# Nanobody mutations against an Activator of Hsp90 ATPase homologue 1/2-like C-terminal domain-containing protein

Target sequence: MPVTNVTHDIDTRTIVINAEFEAPIQRIWQIYADPRQLEKVWGPPSCPATFVDHNFKPGGRANYYMTGPDGERYAGWWEIIAIYEPNSLEFIDGFSDDKLNPVDNMPTSRNVYTFVEKDGRTLATYVSTFETAEALQQVLDMGVIEGASSAINQIDELVRS

Starting nanobody, numbered sequentially along the chain: QVQLVESGGGLVQAGGSLRLSCAASGAAFSIYEMTWFRQAPGKEREFVAAVRTFSGTTTYLPSVKGRFTISRDNAKNTVYLQMSSLKPEDTAVYYCGGRSRPIGGGGGPQDYWGQGTQVTVSS

This is the structural model for those sequences.
């Protein structure tokens, strides 16, 4: 299993996931830098993602939706804060309505994804920070940890194929 | 986790009315669709009505359309099924269901079920 550790901390309002991929760092980086690859892993298998915007630079924005089996669309957005290729990506992640407009009644998170290459493998650390303990608890109740583990499994499958 | 609790079932004569309630607790804000199903003894579970959280869009089983109304009170995280012109064939255990939305970079939708409330319509 590519996930090696999962923790969360109510006091710092963080989730930390560590993973190891049997792939070079540039291959892992392209998962996020190329929207056609990001689409293959960003939604759960039952709700494939489509990225309609993916401006992969500081100040850039991403807009996407996931399509359920009945055709229902579930949208979200990124605001990219920093990019240091191929080692780190920092962005704010939030929810959108069905017209791709951000919603105010759902939590947002600040995310730092970090990658280091070691012995032909990539070590990844995924840190998500929430504005309040309530926001963290809300996403935990929505299954964010289980879902993030599933997305990491999709990355592992993609890079091995 | 999300918990769903139904109430309002009971015995009623044909032509009468009942109002079912389904209260959601826990991470209820994550639920994007609330649904009523019913199951009569020896029958498969049957979709009755659904309402979507954001759009308010409702959908009904054709045989109950015009007789049943689904609605939601967002402040109470409660969905209702107003049943009128009840027929003996409406007799069933009525279940409330909820489905969470998927999260990007996260998990898929999950389904939640209540334990059900009995509705019996006598001749």
């Amino acid at each position: 299993m590519p996930v090696t550790n999962v923790t969360h901390d109510i006091d710092t309002r963080t989730i930390v996931i560590n993973a190891e991929f049997e792939a070079p760092i540039q291959r892992i980086w392209q998962i996020y830098a190329d929207p056609r690859q990001l689409e293959k892993v960003w939604g759960p298998p039952s709700c494939p993602a489509t990225f309609v915007d993916h401006n992969f630079k500081p100040g850039g924005r991403a807009n996407y939706y996931m399509t359920g089996p009945d055709g229902e669309r579930y949208a979200g957005w990124w605001e990219i804060i920093a990019i240091y290729e191929p080692n780190s990506l920092e962005f704010i992640d939030g929810f959108s309505d069905d017209k791709l407009n951000p919603v105010d009644n759902m939590p947002t998170s600040r995310n730092v994804y970090t990658f280091v290459e070691k012995d032909g493998r990539t070590l990844a650390t995924y840190v998500s920070t929430f504005e309040t303990a309530e926001a963290l608890q809300q996403v935990l109740d929505m299954g964010v940890i289980e879902g993030a583990s599933s997305a990491i499994n999709q990355i592992d499958e993609l890079v091995r194929s | 986790q999300v918990q769903l609790v139904e109430s309002g079932g009971g015995l009623v004569q044909a032509g009468g009315s009942l109002r079912l309630s389904c209260a959601a607790s826990g991470a209820a804000f994550s639920i994007y669709e609330m649904t009523w199903f019913r199951q009569a003894p020896g029958k498969e579970r049957e979709f009755v009505a659904a309402v979507r959280t954001f759009s308010g869009t409702t959908t009904y089983l054709p045989s109950v359309k015009g007789r049943f109304t689904i609605s939601r009170d967002n402040a109470k995280n409660t969905v209702y099924l107003q049943m009128s012109s009840l027929k003996p064939e409406d007799t069933a255990v009525y279940y409330c269901g909820g489905r969470s939305r998927p999260i990007g970079g996260g998990g898929g939708p999950q389904d939640y079920w209540g334990q059900g409330t009995q509705v019996t319509v006598s001749s």

All structures and all changes in affinity described here are computational estimates rather than measurements.

## P102M/G107N

P102M/G107N is expected to reduce affinity sharply relative to the starting design. In the binder's CDR3, Pro102 rests against target Pro44, Cys47, Met66 and Tyr74, while Gly107 grazes target Pro44 and Gly147. Both replacements are larger, but the candidate cannot be placed reliably on the target, so the cause is unresolved.

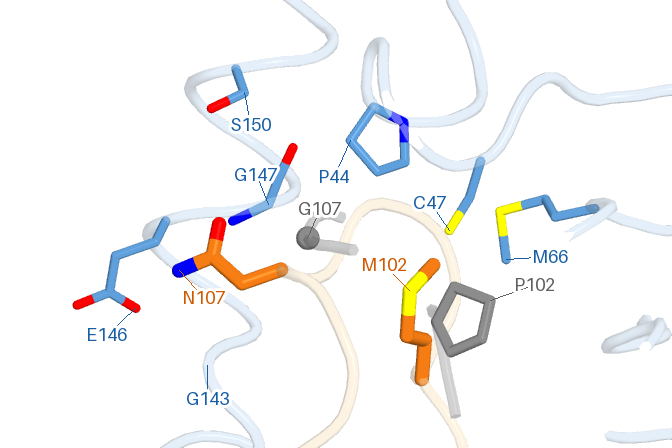
P102M/G107N, with old side chains in gray, new ones in orange and target residues, including Pro44, Cys47, Met66 and Gly147, in blue. Each close-up shows one of several predicted models, with close polar atoms joined by dashes; the text counts only contacts that most of the models share.

## S30R/P102K

A large reduction in affinity is expected from S30R/P102K. Binder Ser30, in CDR1, lies against target Met142, and Pro102 also has mostly nonpolar neighbors. No dependable complex emerges, possibly because long, charged side chains suit these surfaces poorly.

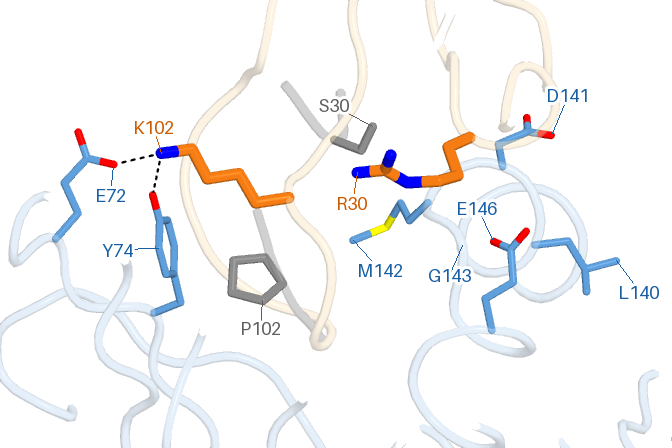
S30R/P102K near target Glu72, Tyr74, Asp141 and Met142.

## I103K/G105S

I103K/G105S is expected to reduce affinity greatly. Binder Ile103 sits against target Phe95, Met142 and Val144, and Gly105 forms a backbone hydrogen bond with target Trp42. The new binding mode is uncertain, but burying lysine in that hydrophobic patch is a plausible cost.

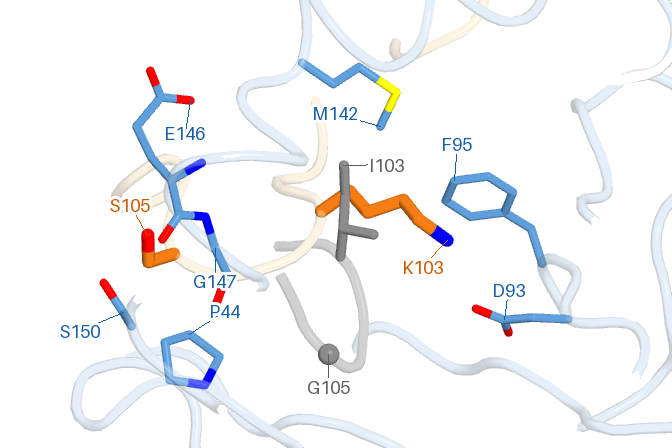
I103K/G105S near target Pro44, Asp93, Phe95 and Met142.

## R101Y/P102V

With R101Y/P102V, expected affinity falls steeply. Binder Arg101 lies along target Tyr74 and Phe95 and hydrogen-bonds to the target's Ala75 backbone. Tyrosine may not reproduce that combination, although without a reliable model its effect cannot be separated from that of replacing Pro102.

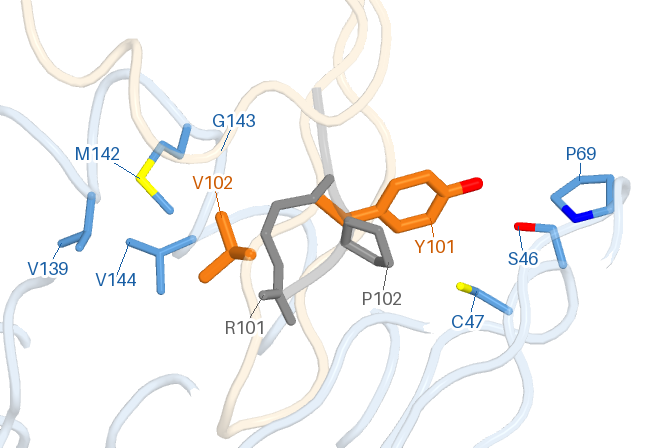
R101Y/P102V near target Cys47, Val139, Met142 and Val144.

## P102E/I103L/G107S

This triple mutation is expected to reduce affinity markedly, and it yields no credible complex. Glutamate brings charge to the largely nonpolar site of binder Pro102, leucine reshapes the side chain facing target Phe95, and serine enlarges the lightly engaged Gly107. Any of these could contribute.

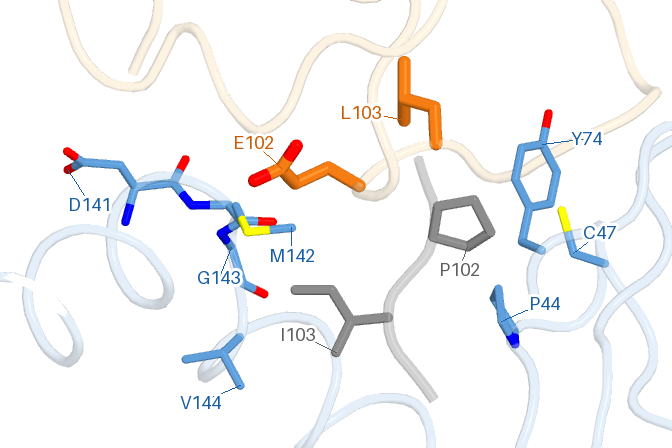
P102E and I103L overlaid on the earlier pose, near target Pro44, Cys47, Tyr74 and Met142.

## P102E/G106V

Expected affinity is far lower for P102E/G106V. Glutamate again replaces binder Pro102, while valine replaces a glycine that skims target Trp42, Pro44, Gly147 and Ala148. No orientation is well supported, and the starting design remains the running best.

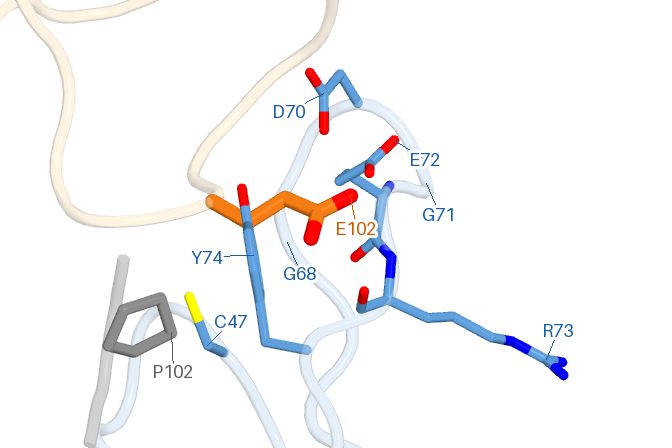
P102E overlaid on the earlier pose, near target Cys47, Asp70, Glu72 and Tyr74.

## G26P/G105P

G26P/G105P is expected to enhance affinity and becomes the running best. Binder Pro105 trades glycine's backbone hydrogen bond to target Trp42 for one to Ala148, and nestles against both residues. Binder Ile103 also reaches target Val139. Position 26, in CDR1, has no persistent contact before or after, so the contacts point toward Pro105, though either proline could help by stiffening its loop.

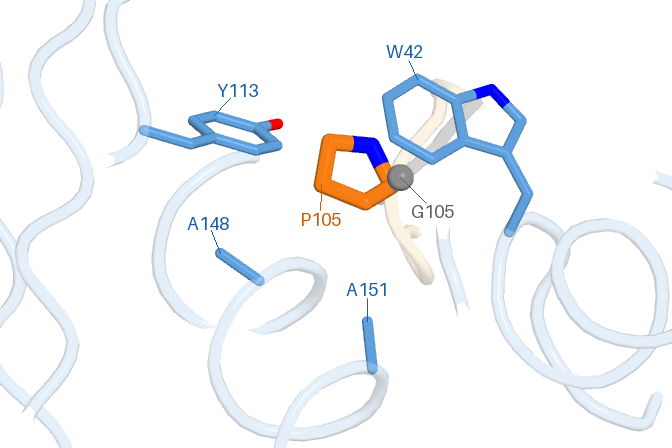
G105P near target Trp42, Ala148 and Ala151.

## F29Y/P102L

F29Y/P102L is expected to reduce affinity substantially. Binder Phe29 fits among target Met106, Pro107, Gln138 and Met142, where an added hydroxyl might be hard to accommodate. Leucine also removes the ring of binder Pro102, and the modelled complex is too uncertain to distinguish these effects.

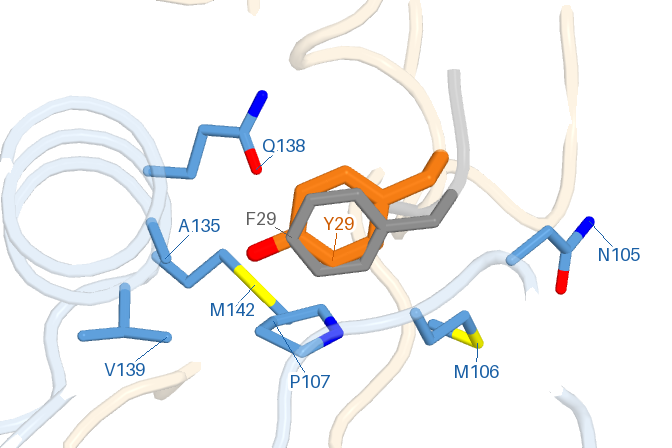
F29Y overlaid on the earlier pose, near target Met106, Pro107, Gln138 and Met142.

## S30G/Y32F

S30G/Y32F is expected to leave affinity essentially unchanged and is not retained. Binder position 30 loses target Met142, and position 32 leaves target Glu72 and Tyr74 to brush Asp141. The hydrogen bond from binder Gln1 to Asp141 also disappears. New contacts may compensate: binder Ala27 meets target Gln137 and Gln138, and binder Ile31 meets target Met106.

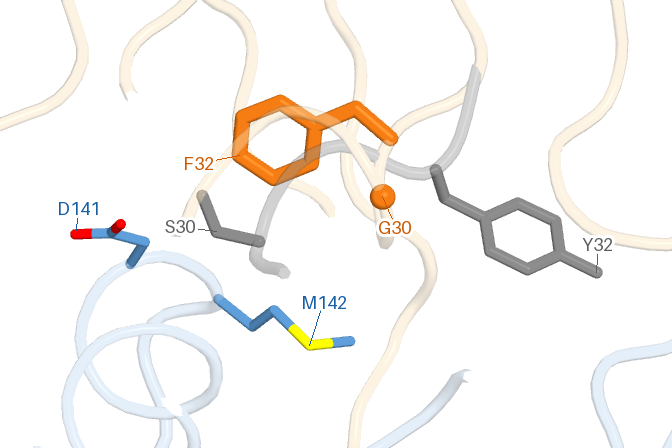
S30G/Y32F near target Asp141 and Met142, with the old binder overlaid on the new pose.

## P26Y/I103V/G106F

Affinity is expected to decline with P26Y/I103V/G106F. Binder Tyr26 gains contact with target Gln138 and a hydrogen bond to Asp141, but the shorter binder Val103 no longer reaches target Val144. Binder Phe106 covers target Val144 and Ala148 at the expense of glycine's backbone bond to Trp42, while binder Pro105 loses its hold on Ala148. The CDR3 losses apparently outweigh the gains.

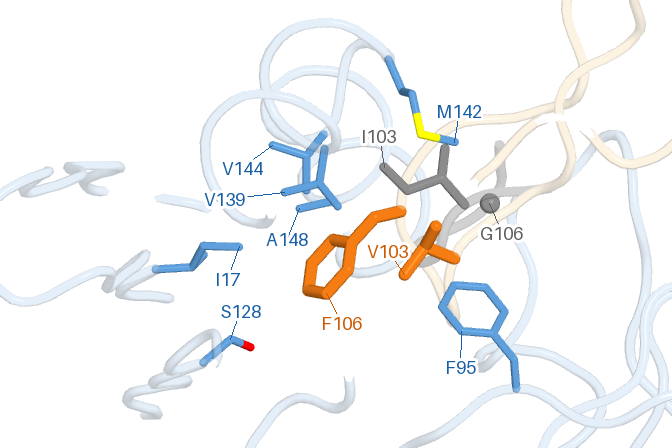
I103V and G106F near target Phe95, Met142, Val144 and Ala148, with the old binder overlaid on the new pose.

## Y32H/G104L/P109H

A severe reduction in affinity is expected for Y32H/G104L/P109H, which has no well-defined bound position. Binder Tyr32 lies against target Glu72 and Tyr74, whereas Gly104 and Pro109 touch the target only lightly. Leucine may crowd the space at Gly104, beside target Trp42, Met66 and Asp93, but the histidines could also be responsible.

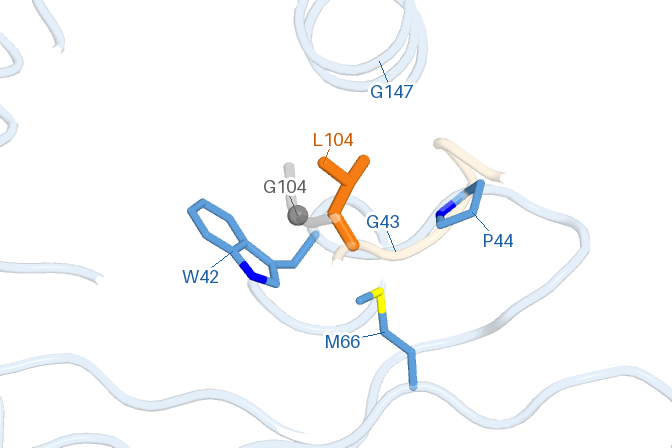
G104L overlaid on the earlier pose, near target Trp42, Pro44 and Met66.

## S30V/P102V

S30V/P102V is expected to enhance affinity greatly and becomes the running best. The nanobody shifts on the target. Binder position 102 leaves target Cys47, Met66 and Tyr74 for Val139, Met142 and Val144, taking over contacts from binder Ile103. Position 30 moves from target Met142 to Phe95 and Met106, and binder Phe54 reaches target Asp97 and Asp98.

Both valines thus find hydrophobic partners. Because P102V fares poorly alongside R101Y, its value appears to depend on the surrounding residues.

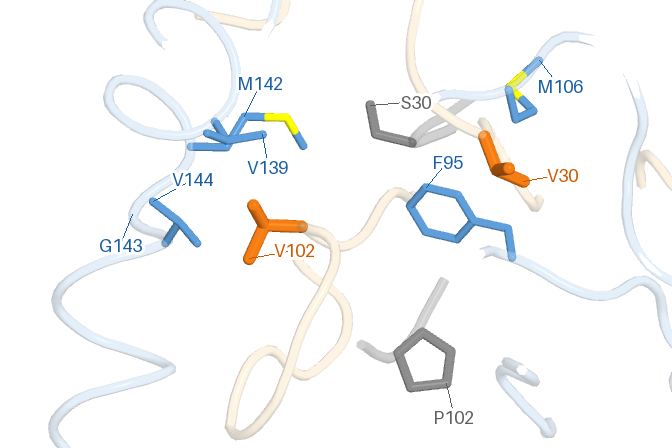
S30V/P102V near target Phe95, Met106, Val139, Met142 and Val144, with the old binder overlaid on the new pose.

## T53V/R99L

T53V/R99L is expected to reduce affinity. Binder position 53, in CDR2, makes no lasting contact with either side chain. Binder Leu99 keeps arginine's contact with target Tyr74 but cannot form its salt bridge with Asp70, the likeliest source of the loss.

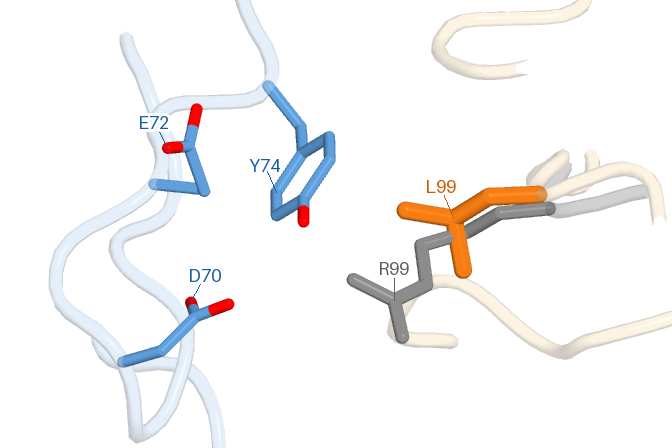
R99L near target Asp70, Glu72 and Tyr74.

## R99L/P105S/G107L

For R99L/P105S/G107L, expected affinity drops considerably. The binder gives up the arginine that pairs with target Asp70 and the proline that lies against target Trp42, Ala148 and Ala151, and adds bulk at Gly107. With no trustworthy complex, the individual effects are unclear.

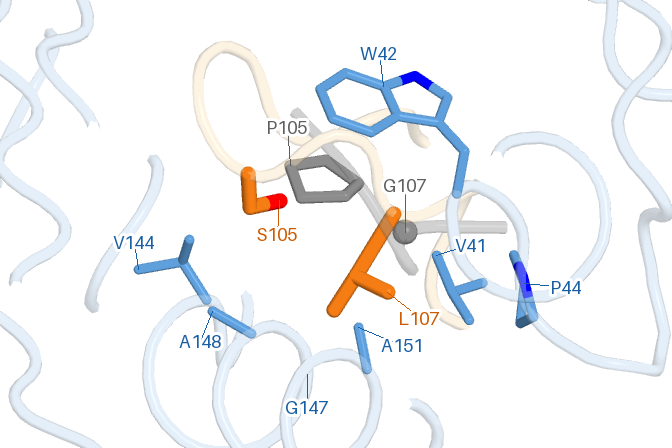
P105S and G107L near target Trp42, Val144, Gly147 and Ala148.

## A28P/R99L

A28P/R99L is expected to reduce affinity strongly. Binder Pro28 meets target Gln138 more fully than alanine does, but neighboring Phe29 loses that contact. Binder Leu99 lacks the salt bridge to target Asp70 and scarcely reaches Tyr74. Every candidate with R99L fares worse, which implicates the lost arginine, although that mutation is never tested alone.

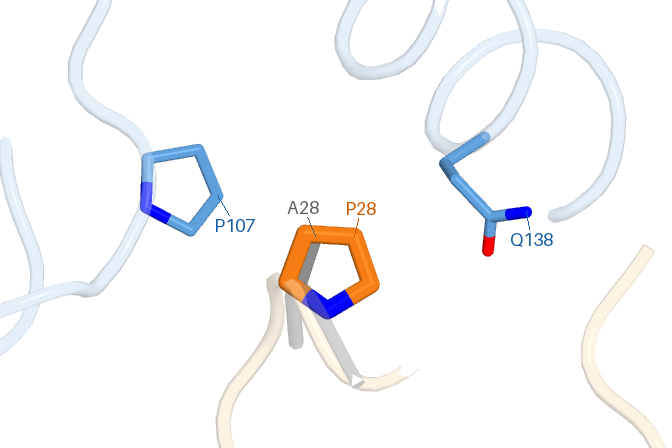
A28P near target Pro107 and Gln138.

## S100F/P105S/G107L

An enhancement in affinity is expected from S100F/P105S/G107L, which becomes the running best. Binder Phe100 rests on target Met142, which serine only grazes, and binder Leu107 spreads over target Gly143, Val144 and Gly147. Binder Ser105 keeps target Trp42 but relinquishes Ala148 and Ala151, so the added hydrophobic coverage probably offsets that loss.

The same P105S/G107L pair does badly with R99L. Keeping Arg99, adding Phe100 or both must therefore account for the difference.

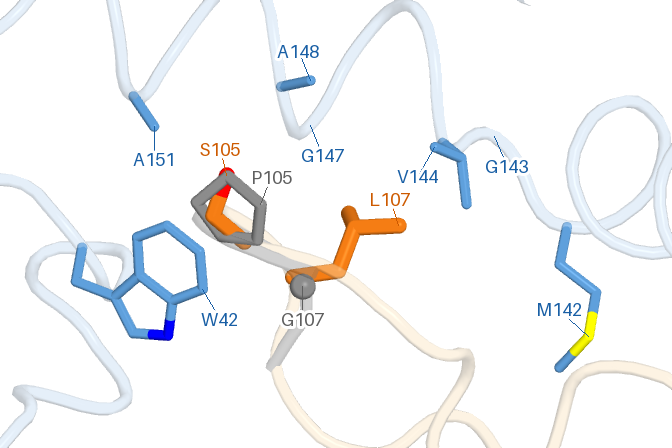
P105S and G107L near target Trp42, Gly143, Val144 and Gly147.

## F29W/F54W

F29W/F54W is expected to reduce affinity. Binder Trp29 keeps phenylalanine's contacts and adds a hydrogen bond to target Gln138, while binder Trp54 adds target Val103 to its neighbors. However, binder Val2 loses target Gln138 and binder Phe100 loses target Met142, suggesting that the larger rings disturb the fit elsewhere.

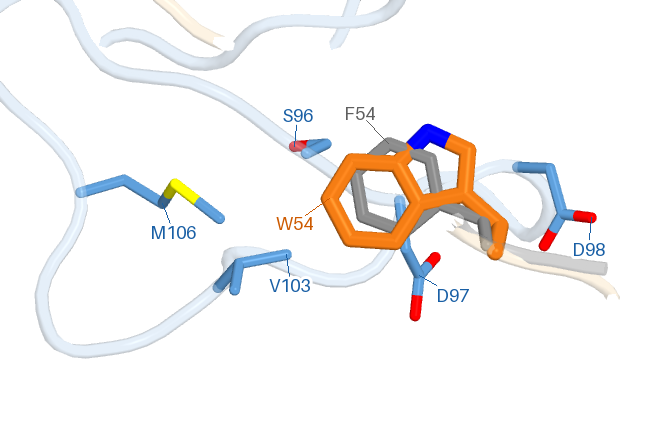
F54W near target Asp97, Asp98, Val103 and Met106.

## The resulting design

The overall best carries G26P/S30V/S100F/P102V/G105S/G107L. Its interface is modelled with confidence, and its expected affinity is far above that of the starting design.

Final sequence: QVQLVESGGGLVQAGGSLRLSCAASPAAFVIYEMTWFRQAPGKEREFVAAVRTFSGTTTYLPSVKGRFTISRDNAKNTVYLQMSSLKPEDTAVYYCGGRFRVIGSGLGPQDYWGQGTQVTVSS

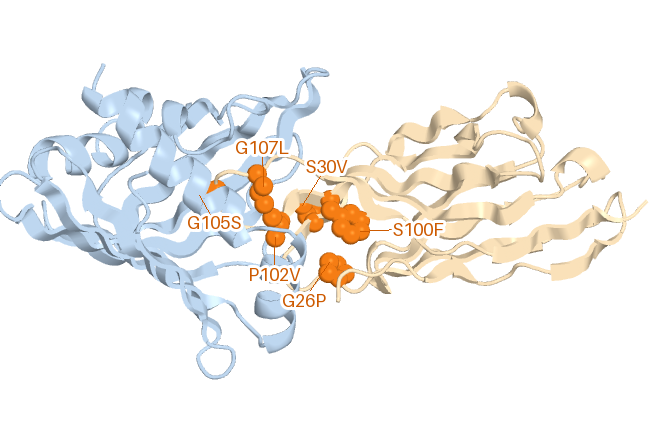
The final complex, with the target in pale blue, the binder in pale orange and side chains that differ from the start as orange spheres.

## What the predictions favor

The predictions favor hydrophobic coverage of the target's helical Val139, Met142 and Val144 and its strand residue Phe95. Binder Phe29 and Phe100 meet Met142, and Leu107 meets Val144. Compact, branched side chains suit binder positions 30, 102 and 103, with Val102 spanning the helical patch and Val30 and Ile103 against Phe95.

Beside this patch, the favored design keeps arginines: binder Arg52 pairs with target Glu72, Arg99 pairs with Asp70, and Arg101 lies along Tyr74 while bonding to the Ala75 backbone. Binder Gly104 and Gly106 make backbone hydrogen bonds to target Asp93 and Trp42, and the CDR1 backbone bonds to target Gln138.

Candidates are disfavored when they put charge at binder positions 102 or 103, remove Arg99 or Arg101, add bulk at 104 or 106, or enlarge the rings at 29 and 54. These patterns all come from combined mutations, so each is a tendency rather than an isolated effect.